# Designing a Minibinder for a Streptomyces AMP-Binding Enzyme

One arginine stands out at this site. It sits on a strand of the target, long and positively charged, while many of its neighbors are greasy: valines, leucines, prolines and a tryptophan. The target is an AMP-binding enzyme from Streptomyces anulatus, and the sequence here may be one domain of it.

Target sequence: MEEAASAHPQILEAAALALRLADSTEDIGCLVRLVDGGDVSADDVLAHLREALGAQRAPCRVVLTDEPLPRGGQDKLERPSVVARWDALPGVPRSLAGSWQDDGAGRR

Starting binder, 85 residues: SKVRAEKILEKKFGDYTVNVFKLTKGKKTYILIVITDKNGNELYEALIEEKELKKNRKVLYVYKPPDEDAPKVTEIAREIIKELQ

This is the structural model for those sequences.
């Protein structure tokens, strides 16, 4: 996953992480750092990974960052810090269909 | 800390429905794009910080659609993002 992402000319580095979805299934997220001035979208990165790895092996969620990925000794990714950074991103409600339309409150 | 949401757009593309929300959390605002099938099942979502919207192709994250829907929902999302810019 991470090597396939880095093959893209606008991707500086990437970190894969396991996700536990709401239905207790597991899938893969990918945190991707772009070059300065990069203009690819998360959709473009996902399309790149689907092409390189096949649709089944591609991550279910791609997140972009401008910040260097956390690394420790020997330039290894600090995996717990990758998870913490992922968890600090803005949350998005999973069941938005229908519930946002009917409420009339600030949840539309 | 609280997220406030306002639906700002709803469009249908065949059996797909697109809902676009403006989300406010603290001083930041975001655009959330959700695409559902005819039964209301979520097929795709994308979150964009509003200040990044006009920078063209950047999206904070995207959720992978099912393989059978992926070409169409991805195309729809790109058209909606372009309309919002």
């Amino acid at each position: 996953m991470e090597e396939a992402a880095s093959a893209h000319p606008q991707i500086l580095e990437a970190a894969a992480l396991a996700l536990r979805l709401a239905d207790s299934t597991e899938d893969i997220g990918c945190l991707v750092r772009l070059v300065d001035g990069g203009d690819v979208s998360a959709d473009d990165v996902l399309a790149h990974l689907r092409e390189a790895l096949g649709a089944q092996r591609a991550p279910c969620r791609v997140v972009l960052t401008d910040e260097p990925l956390p690394r420790g000794g020997q330039d290894k990714l600090e995996r717990p810090s990758v998870v913490a950074r992922w968890d600090a991103l803005p949350g998005v409600p999973r069941s938005l269909a229908g519930s946002w339309q009917d409420d009339g409150a600030g949840r539309r | 800390s609280k997220v406030r949401a306002e639906k700002i757009l709803e469009k249908k593309f065949g059996d797909y429905t697109v809902n676009v929300f403006k989300l406010t959390k603290g001083k930041k605002t975001y655009i959330l794009i959700v695409i559902t099938d005819k039964n209301g099942n979520e097929l795709y979502e994308a979150l964009i910080e509003e200040k990044e919207l006009k920078k063209n192709r950047k999206v904070l994250y995207v959720y992978k659609p099912p393989d059978e829907d992926a070409p169409k929902v991805t195309e729809i999302a790109r058209e909606i993002i372009k309309e919002l810019q």

That arginine is the target's R61. In the starting design, the binder's E45 forms a salt bridge with it and the binder's Y61 packs against it. Nearby, binder residues L60 and V62 pair backbone to backbone with the target's L64 and V62. A target helix carrying A42, D43, L46 and R50 lies to one side, and a loop from L89 to P93 offers more greasy surface.

Every structure and every ranking below is computed, not measured in a laboratory. Each trial mutates the template, the best design so far, and only a variant that ranks better replaces it.

## 1. A5R and V62Y

Q: What happens when A5, on strand 1, becomes arginine and V62, on strand 5, becomes tyrosine?

A: The pair ranks worse, and the template stays. Before the change, A5 packs on the target's W100, and V62 packs on A42, D43 and L46. The variant's model is too uncertain to show new contacts. Tyrosine is much larger than valine, so crowding against the helix is a plausible cause, but A5R could equally be to blame.

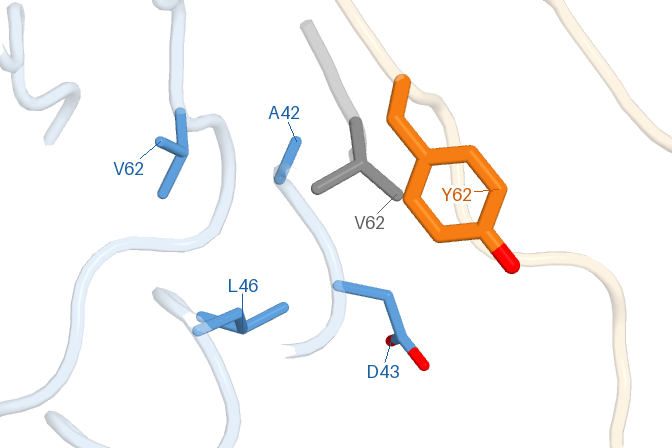
V62Y, with the old side chain gray, the new one orange and target residues A42, D43, L46 and V62 blue. Throughout, dashed lines are the polar contacts of just the one model drawn; the discussion ignores those that don't recur across predictions.

## 2. V3K and L60A

Q: How does the design respond to lysine at V3, in a loop, and alanine at L60, on strand 5?

A: It scores far below the template, which is kept. V3 has no lasting contact with the target, while L60 pairs through its backbone with the target's L64. Alanine could still make that pairing, so the listed contacts don't explain the drop. Lost greasy bulk at position 60 may contribute, though the two mutations can't be separated.

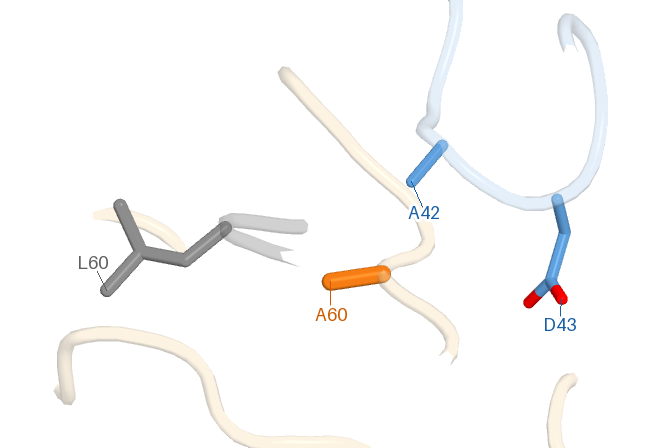
L60A laid onto the earlier design's pose, near target residues A42 and D43.

## 3. V59I and K64A

Q: What do isoleucine at V59 and alanine at K64, in the loops on either side of strand 5, do to the interface?

A: The calculation strongly favors them, and both carry forward. K64 had packed on L46, R50 and C60, with its side chain reaching the backbone of A55 and A58. A64 drops all that but keeps its backbone pairing with C60 and adds a backbone hydrogen bond to R50. I59 trades contact with A42 for a faint touch on L64. The binder shifts, and its Y61 now packs on P93, while F21 loses W100 and Y44 loses D43. A small residue may let the backbone settle closer, but the gain belongs to the pair.

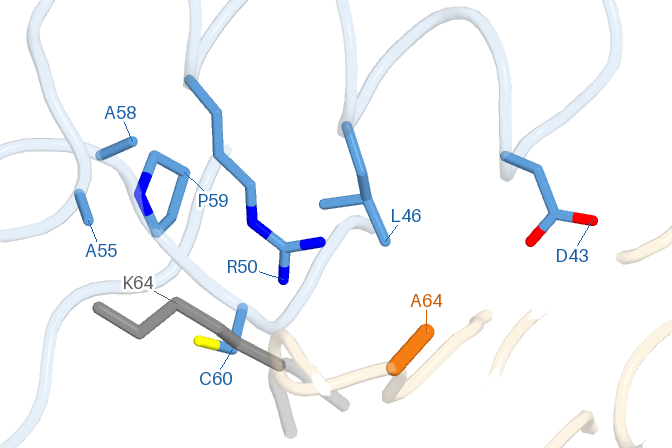
K64A, with target residues D43, L46, R50, A55, A58, P59 and C60.

## 4. K58Q and A64L

Q: With A64 now in the template, what do leucine there and glutamine at K58, in the loop before strand 5, change?

A: They rank far worse, so A64 and K58 remain. K58 holds a salt bridge with the target's D66, which neutral glutamine can't form. A64 makes only backbone hydrogen bonds, to R50 and C60, and leucine's added bulk may disturb them. No dependable model of the variant exists to settle which change matters more.

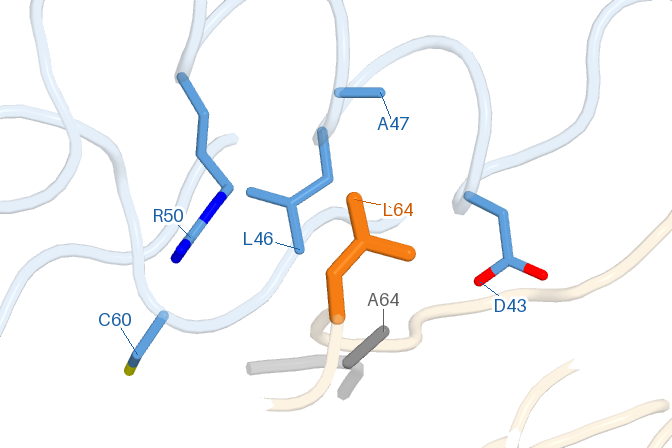
A64L, with target residues D43, L46, A47, R50 and C60.

## 5. L60D

Q: What if L60, on strand 5, becomes aspartate, with nothing else altered?

A: This single mutation is strongly disfavored by the calculation, and the template holds. The backbone pairing with L64 survives, so the trouble lies elsewhere. The binder shifts: L23 loses P90, L47 loses L89 and A64 loses its backbone bond to R50, while F21 regains W100. A likely reason is that a negative charge sits poorly in such greasy surroundings.

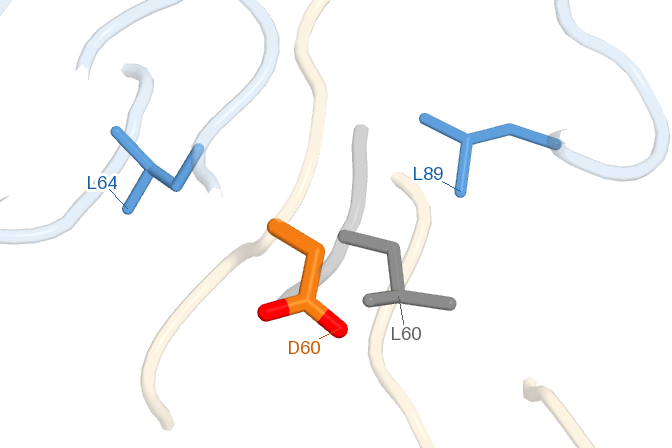
L60D, with target residues L64 and L89.

## 6. Y63E and P66Q

Q: How does the interface fare with glutamate at Y63, at the end of strand 5, and glutamine at P66, in the following loop?

A: The variant scores far below the template, which is retained. Y63 packs on the target's C60 and R61, and P66 packs on R50. Glutamate might be expected to attract R61, yet that promise doesn't rescue the ranking. Losing the tyrosine's broad ring is a possible cost, but P66Q changes too and the new contacts can't be read.

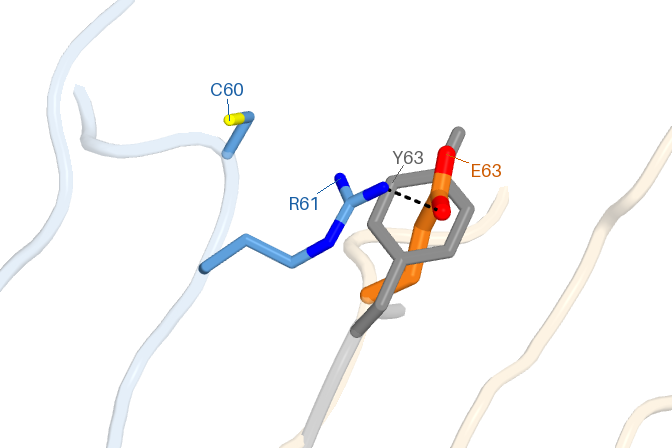
Y63E, with target residues C60 and R61.

## 7. L32M and K58E

Q: What follows from methionine at L32, on strand 3, together with glutamate at K58?

A: A far worse ranking follows, and neither mutation is kept. M32 finds new packing on R79, P80 and V83, where L32 had only grazed G91. But the binder moves, and Y61 loses V92 and P93 while Y63 loses C60. K58E also swaps a salt bridge with D66 for a negative charge, which that aspartate would probably repel. The shares of blame stay unknown.

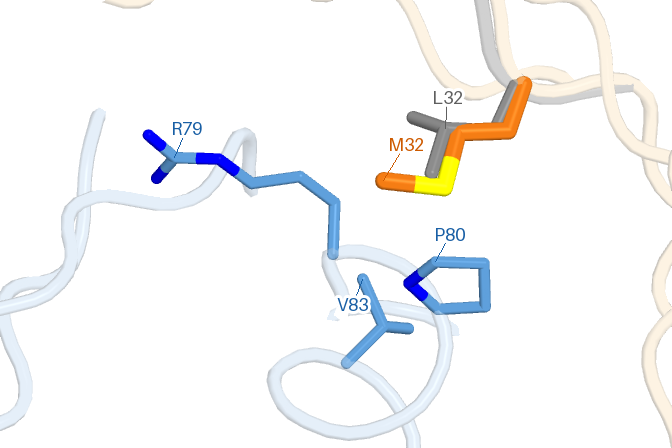
L32M, with the old binder laid onto the new pose and target residues R79, P80 and V83.

## 8. V34D and L60Y

Q: Can strand 3 take aspartate at V34 while strand 5 takes tyrosine at L60?

A: The calculation strongly disfavors the combination, and the template is unchanged. V34 has no steady target contact, and L60 is listed only for its backbone pairing with L64. Those contacts don't account for so large a drop, and the variant's own model is unreliable. Tyrosine's extra size at position 60 is one possible problem.

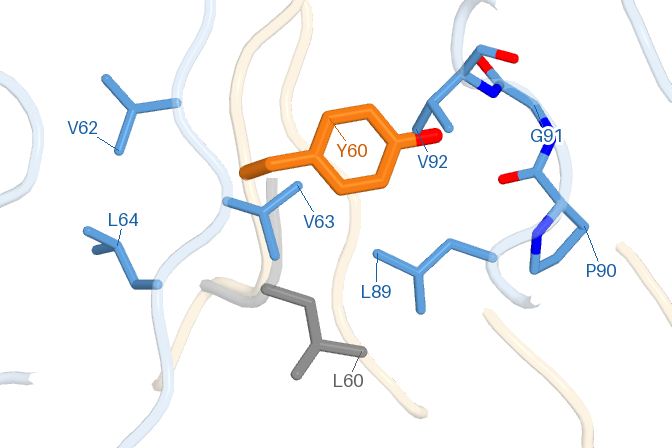
L60Y laid onto the earlier design's pose, near target residues V62, V63, L64, L89, P90, G91 and V92.

## 9. Y61L and P65D

Q: What is the effect of leucine at Y61, on strand 5, alongside aspartate at P65, in the loop beyond it?

A: The design ranks far worse, and Y61 and P65 stay. Y61 is among the busiest residues in the template: it hydrogen-bonds to the target's R61 and packs on R61, V63, V92 and P93. Leucine is greasy but has neither the hydroxyl nor the ring, which may explain much of the loss. P65 only brushes R50 and C60, though P65D can't be cleared.

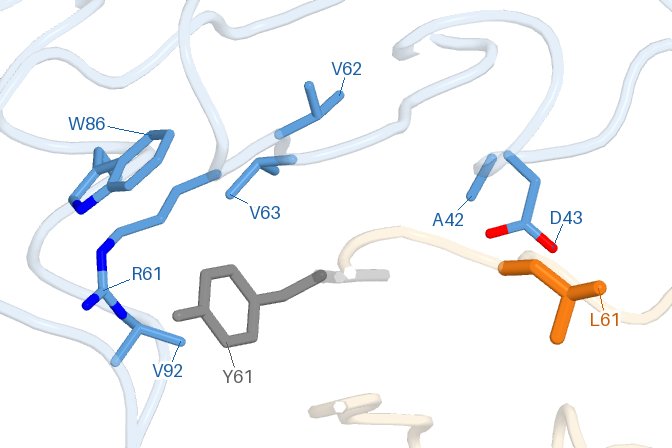
Y61L laid onto the earlier design's pose, near target residues A42, D43, R61, V62, V63, W86 and V92.

## 10. Y63Q

Q: And if Y63 alone becomes glutamine?

A: It ranks worse, and the tyrosine remains. Q63 hydrogen-bonds to R61 and still packs on it, but contact with C60 is gone. Elsewhere, A64 gains packing on L46 and C60 and D67 gains a salt bridge with R50, while A64 loses its backbone bond to R50. The likely shortfall is the missing aromatic ring, which a new hydrogen bond doesn't replace.

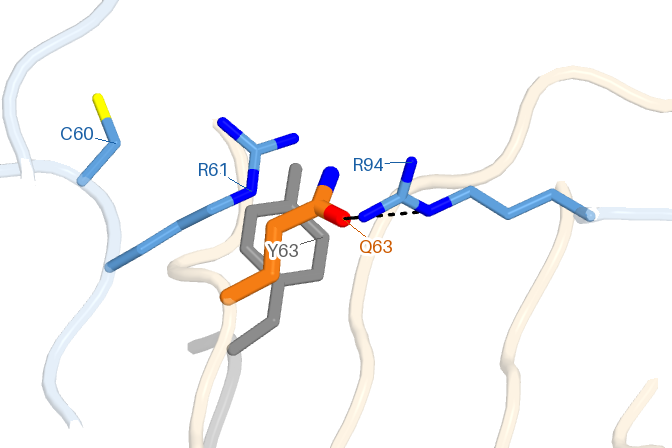
Y63Q, with target residues C60, R61 and R94.

## 11. K25A and K58N

Q: What if two lysines go at once, with alanine at K25, on strand 2, and asparagine at K58?

A: The result scores far below the template, so both lysines are kept. K25's side chain hydrogen-bonds to the backbone of A88, and K58 pairs with D66. Neither replacement makes a steady contact, and the binder is predicted to sit in a different place. Losing two positive charges may weaken its hold, but this trial can't say which one counts.

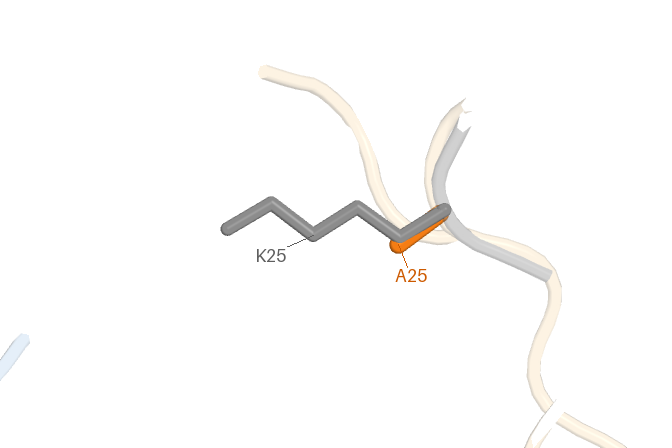
K25A, with the old binder laid onto the new pose and no target residue close enough to be drawn.

## 12. T74R

Q: How does arginine compare with threonine at T74, on the binder's helix?

A: The two score about level, so the template stays. T74 hydrogen-bonds to the target's D43. R74 packs on D43 instead, and Y44 picks up a hydrogen bond to the same residue. Arginine's positive charge should suit an aspartate, which may offset the lost bond.

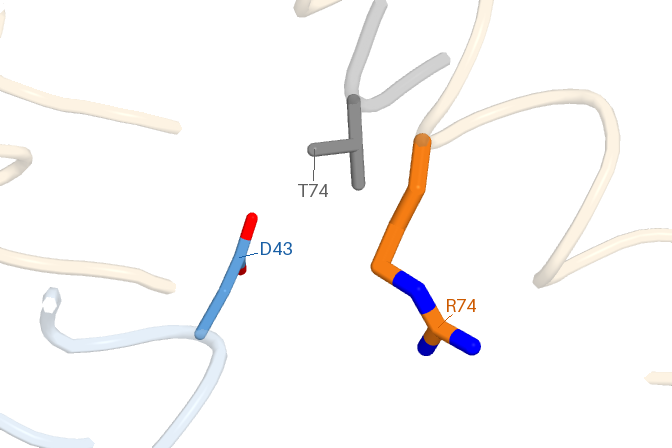
T74R, with target residue D43.

## 13. Y63L

Q: Does leucine serve at Y63 on its own?

A: It scores below the template, and tyrosine is kept. L63 still packs on C60 and R61, and D67 gains a salt bridge with R50, though A64 loses its backbone bond to R50. With the direct contacts retained, the missing aromatic ring is again the likeliest cost.

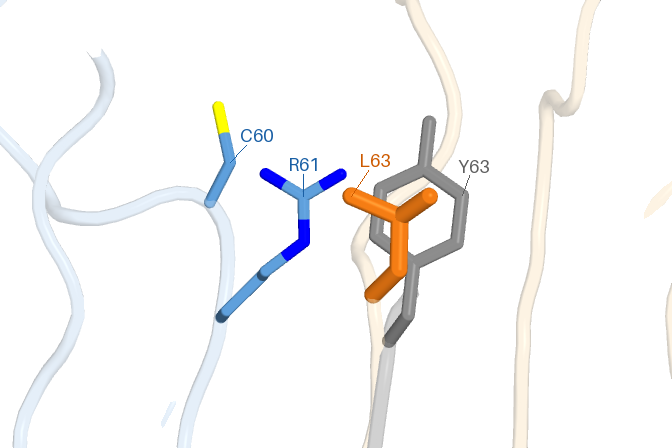
Y63L, with target residues C60 and R61.

## 14. L32A and L47F

Q: What do alanine at L32, on strand 3, and phenylalanine at L47, on strand 4, do together?

A: They are strongly disfavored by the calculation and go no further. L47 packs on L89 and P90, while L32 barely meets G91. Phenylalanine is bulkier and may not fit that loop, but with no trustworthy model, L32A remains a suspect too.

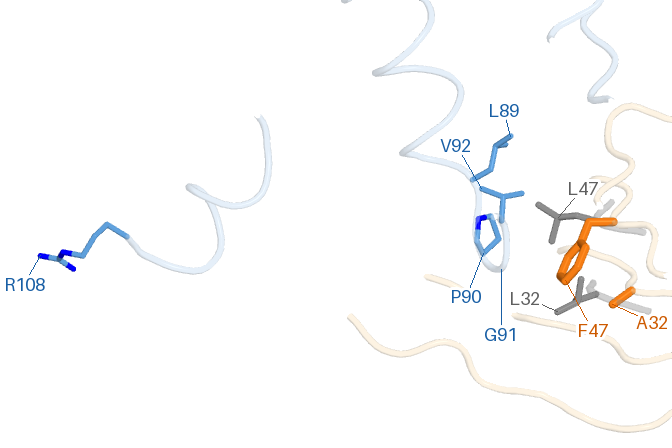
L47F and L32A, with target residues L89, P90, G91, V92 and R108.

## 15. L47I

Q: What about isoleucine at L47, by itself?

A: The ranking hardly moves, and leucine stays in the template. I47 packs on G91 rather than L89 and P90, while K25 reaches P90 and Y30 reaches L89. Y61 loses P93. Isoleucine is as greasy as leucine and about the same size, which probably explains the tie.

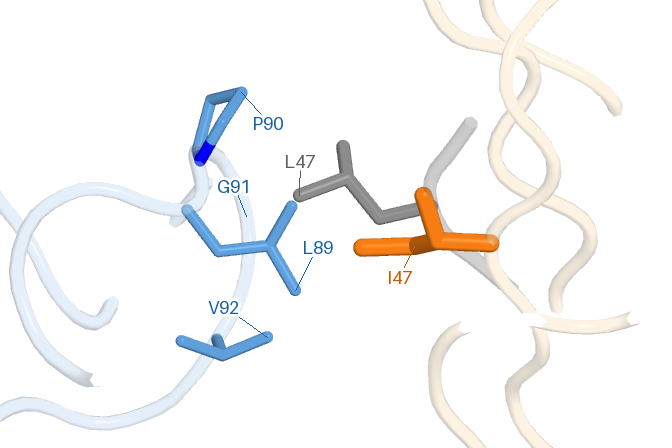
L47I, with target residues L89, P90, G91 and V92.

## 16. N56K

Q: What does lysine bring at N56, in the loop before strand 5?

A: It ranks better and becomes part of the template. N56 has no steady contact, while K56 comes just within reach of the target's D39. R78, on the binder's helix, gains a salt bridge with D43, though Y61 no longer packs on R61. Opposite charges near D39 probably help, even though the direct touch is faint.

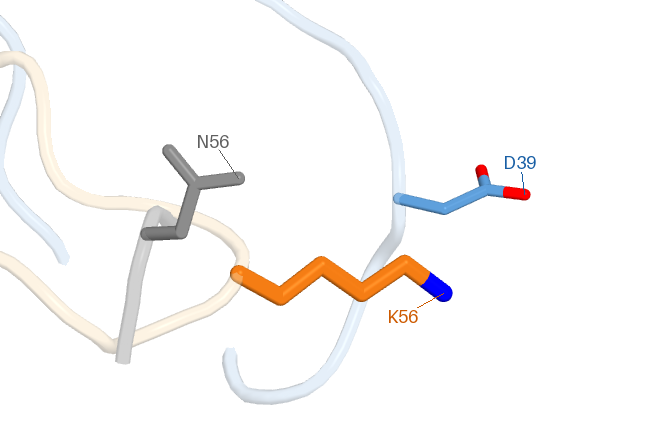
N56K, with the old binder laid onto the new pose and target residue D39.

## 17. L23Q

Q: How does glutamine do at L23, on strand 2?

A: It ranks far worse, and L23 is kept. The leucine packs on P90, which Q23 scarcely reaches. The salt bridges from E45 to R61 and from R78 to D43 also vanish, while Y61 regains packing on R61. A polar side chain is probably a poor partner for that proline.

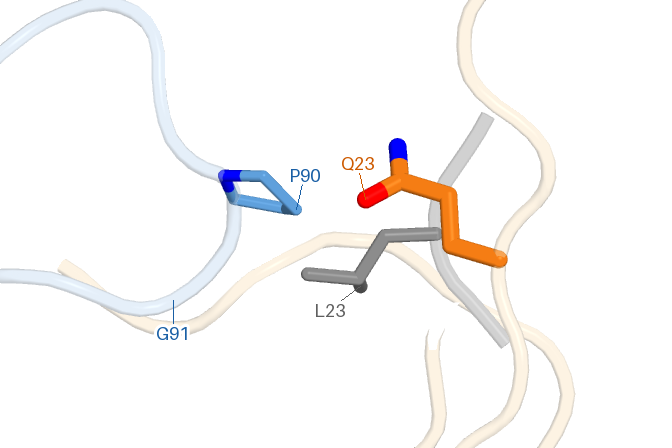
L23Q, with target residues P90 and G91.

## 18. K25E

Q: Finally, what if K25 alone flips its charge to glutamate?

A: It scores about the same, so the lysine stays. E25 gives up the hydrogen bond to the backbone of A88 and only skims A88 and P90, while Y61 packs on R61 again. That single bond seems to carry little weight in the prediction.

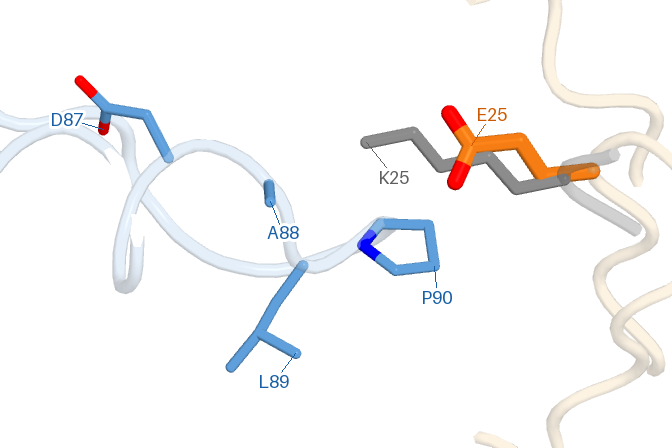
K25E, with target residues D87, A88, L89 and P90.

## The final design

The best design carries V59I, K64A and N56K, and ranks far better than the start. Its interface is predicted with confidence.

Final binder: SKVRAEKILEKKFGDYTVNVFKLTKGKKTYILIVITDKNGNELYEALIEEKELKKKRKILYVYAPPDEDAPKVTEIAREIIKELQ

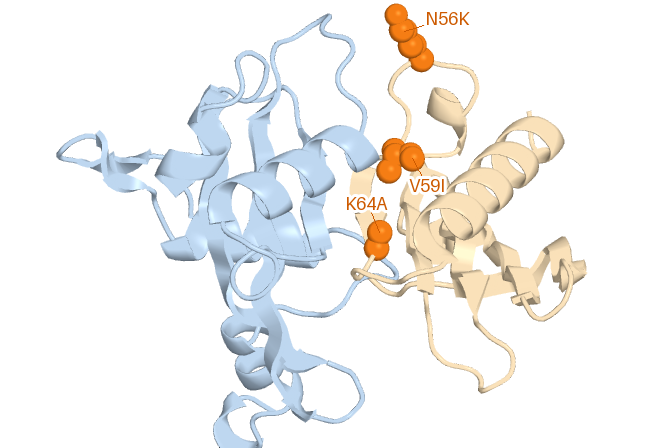
The whole final complex, with the target pale blue, the binder pale orange and the side chains that differ from the start as orange spheres.

## What this target wants from a binder

The predictions favor a binder strand that pairs with the target's V62 and L64, flanked by well-chosen side chains. Position 63 wants an aromatic ring: glutamine and leucine each rank worse alone. Position 61 probably wants its tyrosine too, for R61 and the greasy residues around it, though leucine was tried there only alongside P65D. Position 60 favors leucine. Aspartate alone fails badly, and alanine and tyrosine fail in company.

Against the loop around P90, greasy side chains are favored. Position 23 should not be polar, and position 47 accepts leucine or isoleucine, with phenylalanine doubtful. Where the binder passes C60 and R50, a small residue at 64 looks best, though its gain came together with V59I and leucine's failure came together with K58Q.

Charge helps where it meets its opposite. Lysine at 56 suits the neighborhood of D39, and R78 can pair with D43. K58, facing D66, is best left alone, since every variant that changed it ranked far worse, always with a partner mutation. Positions 25 and 74 are more forgiving. Above all, the predictions advise against putting a negative charge at position 60, or trading Y63's ring for a single new hydrogen bond to R61.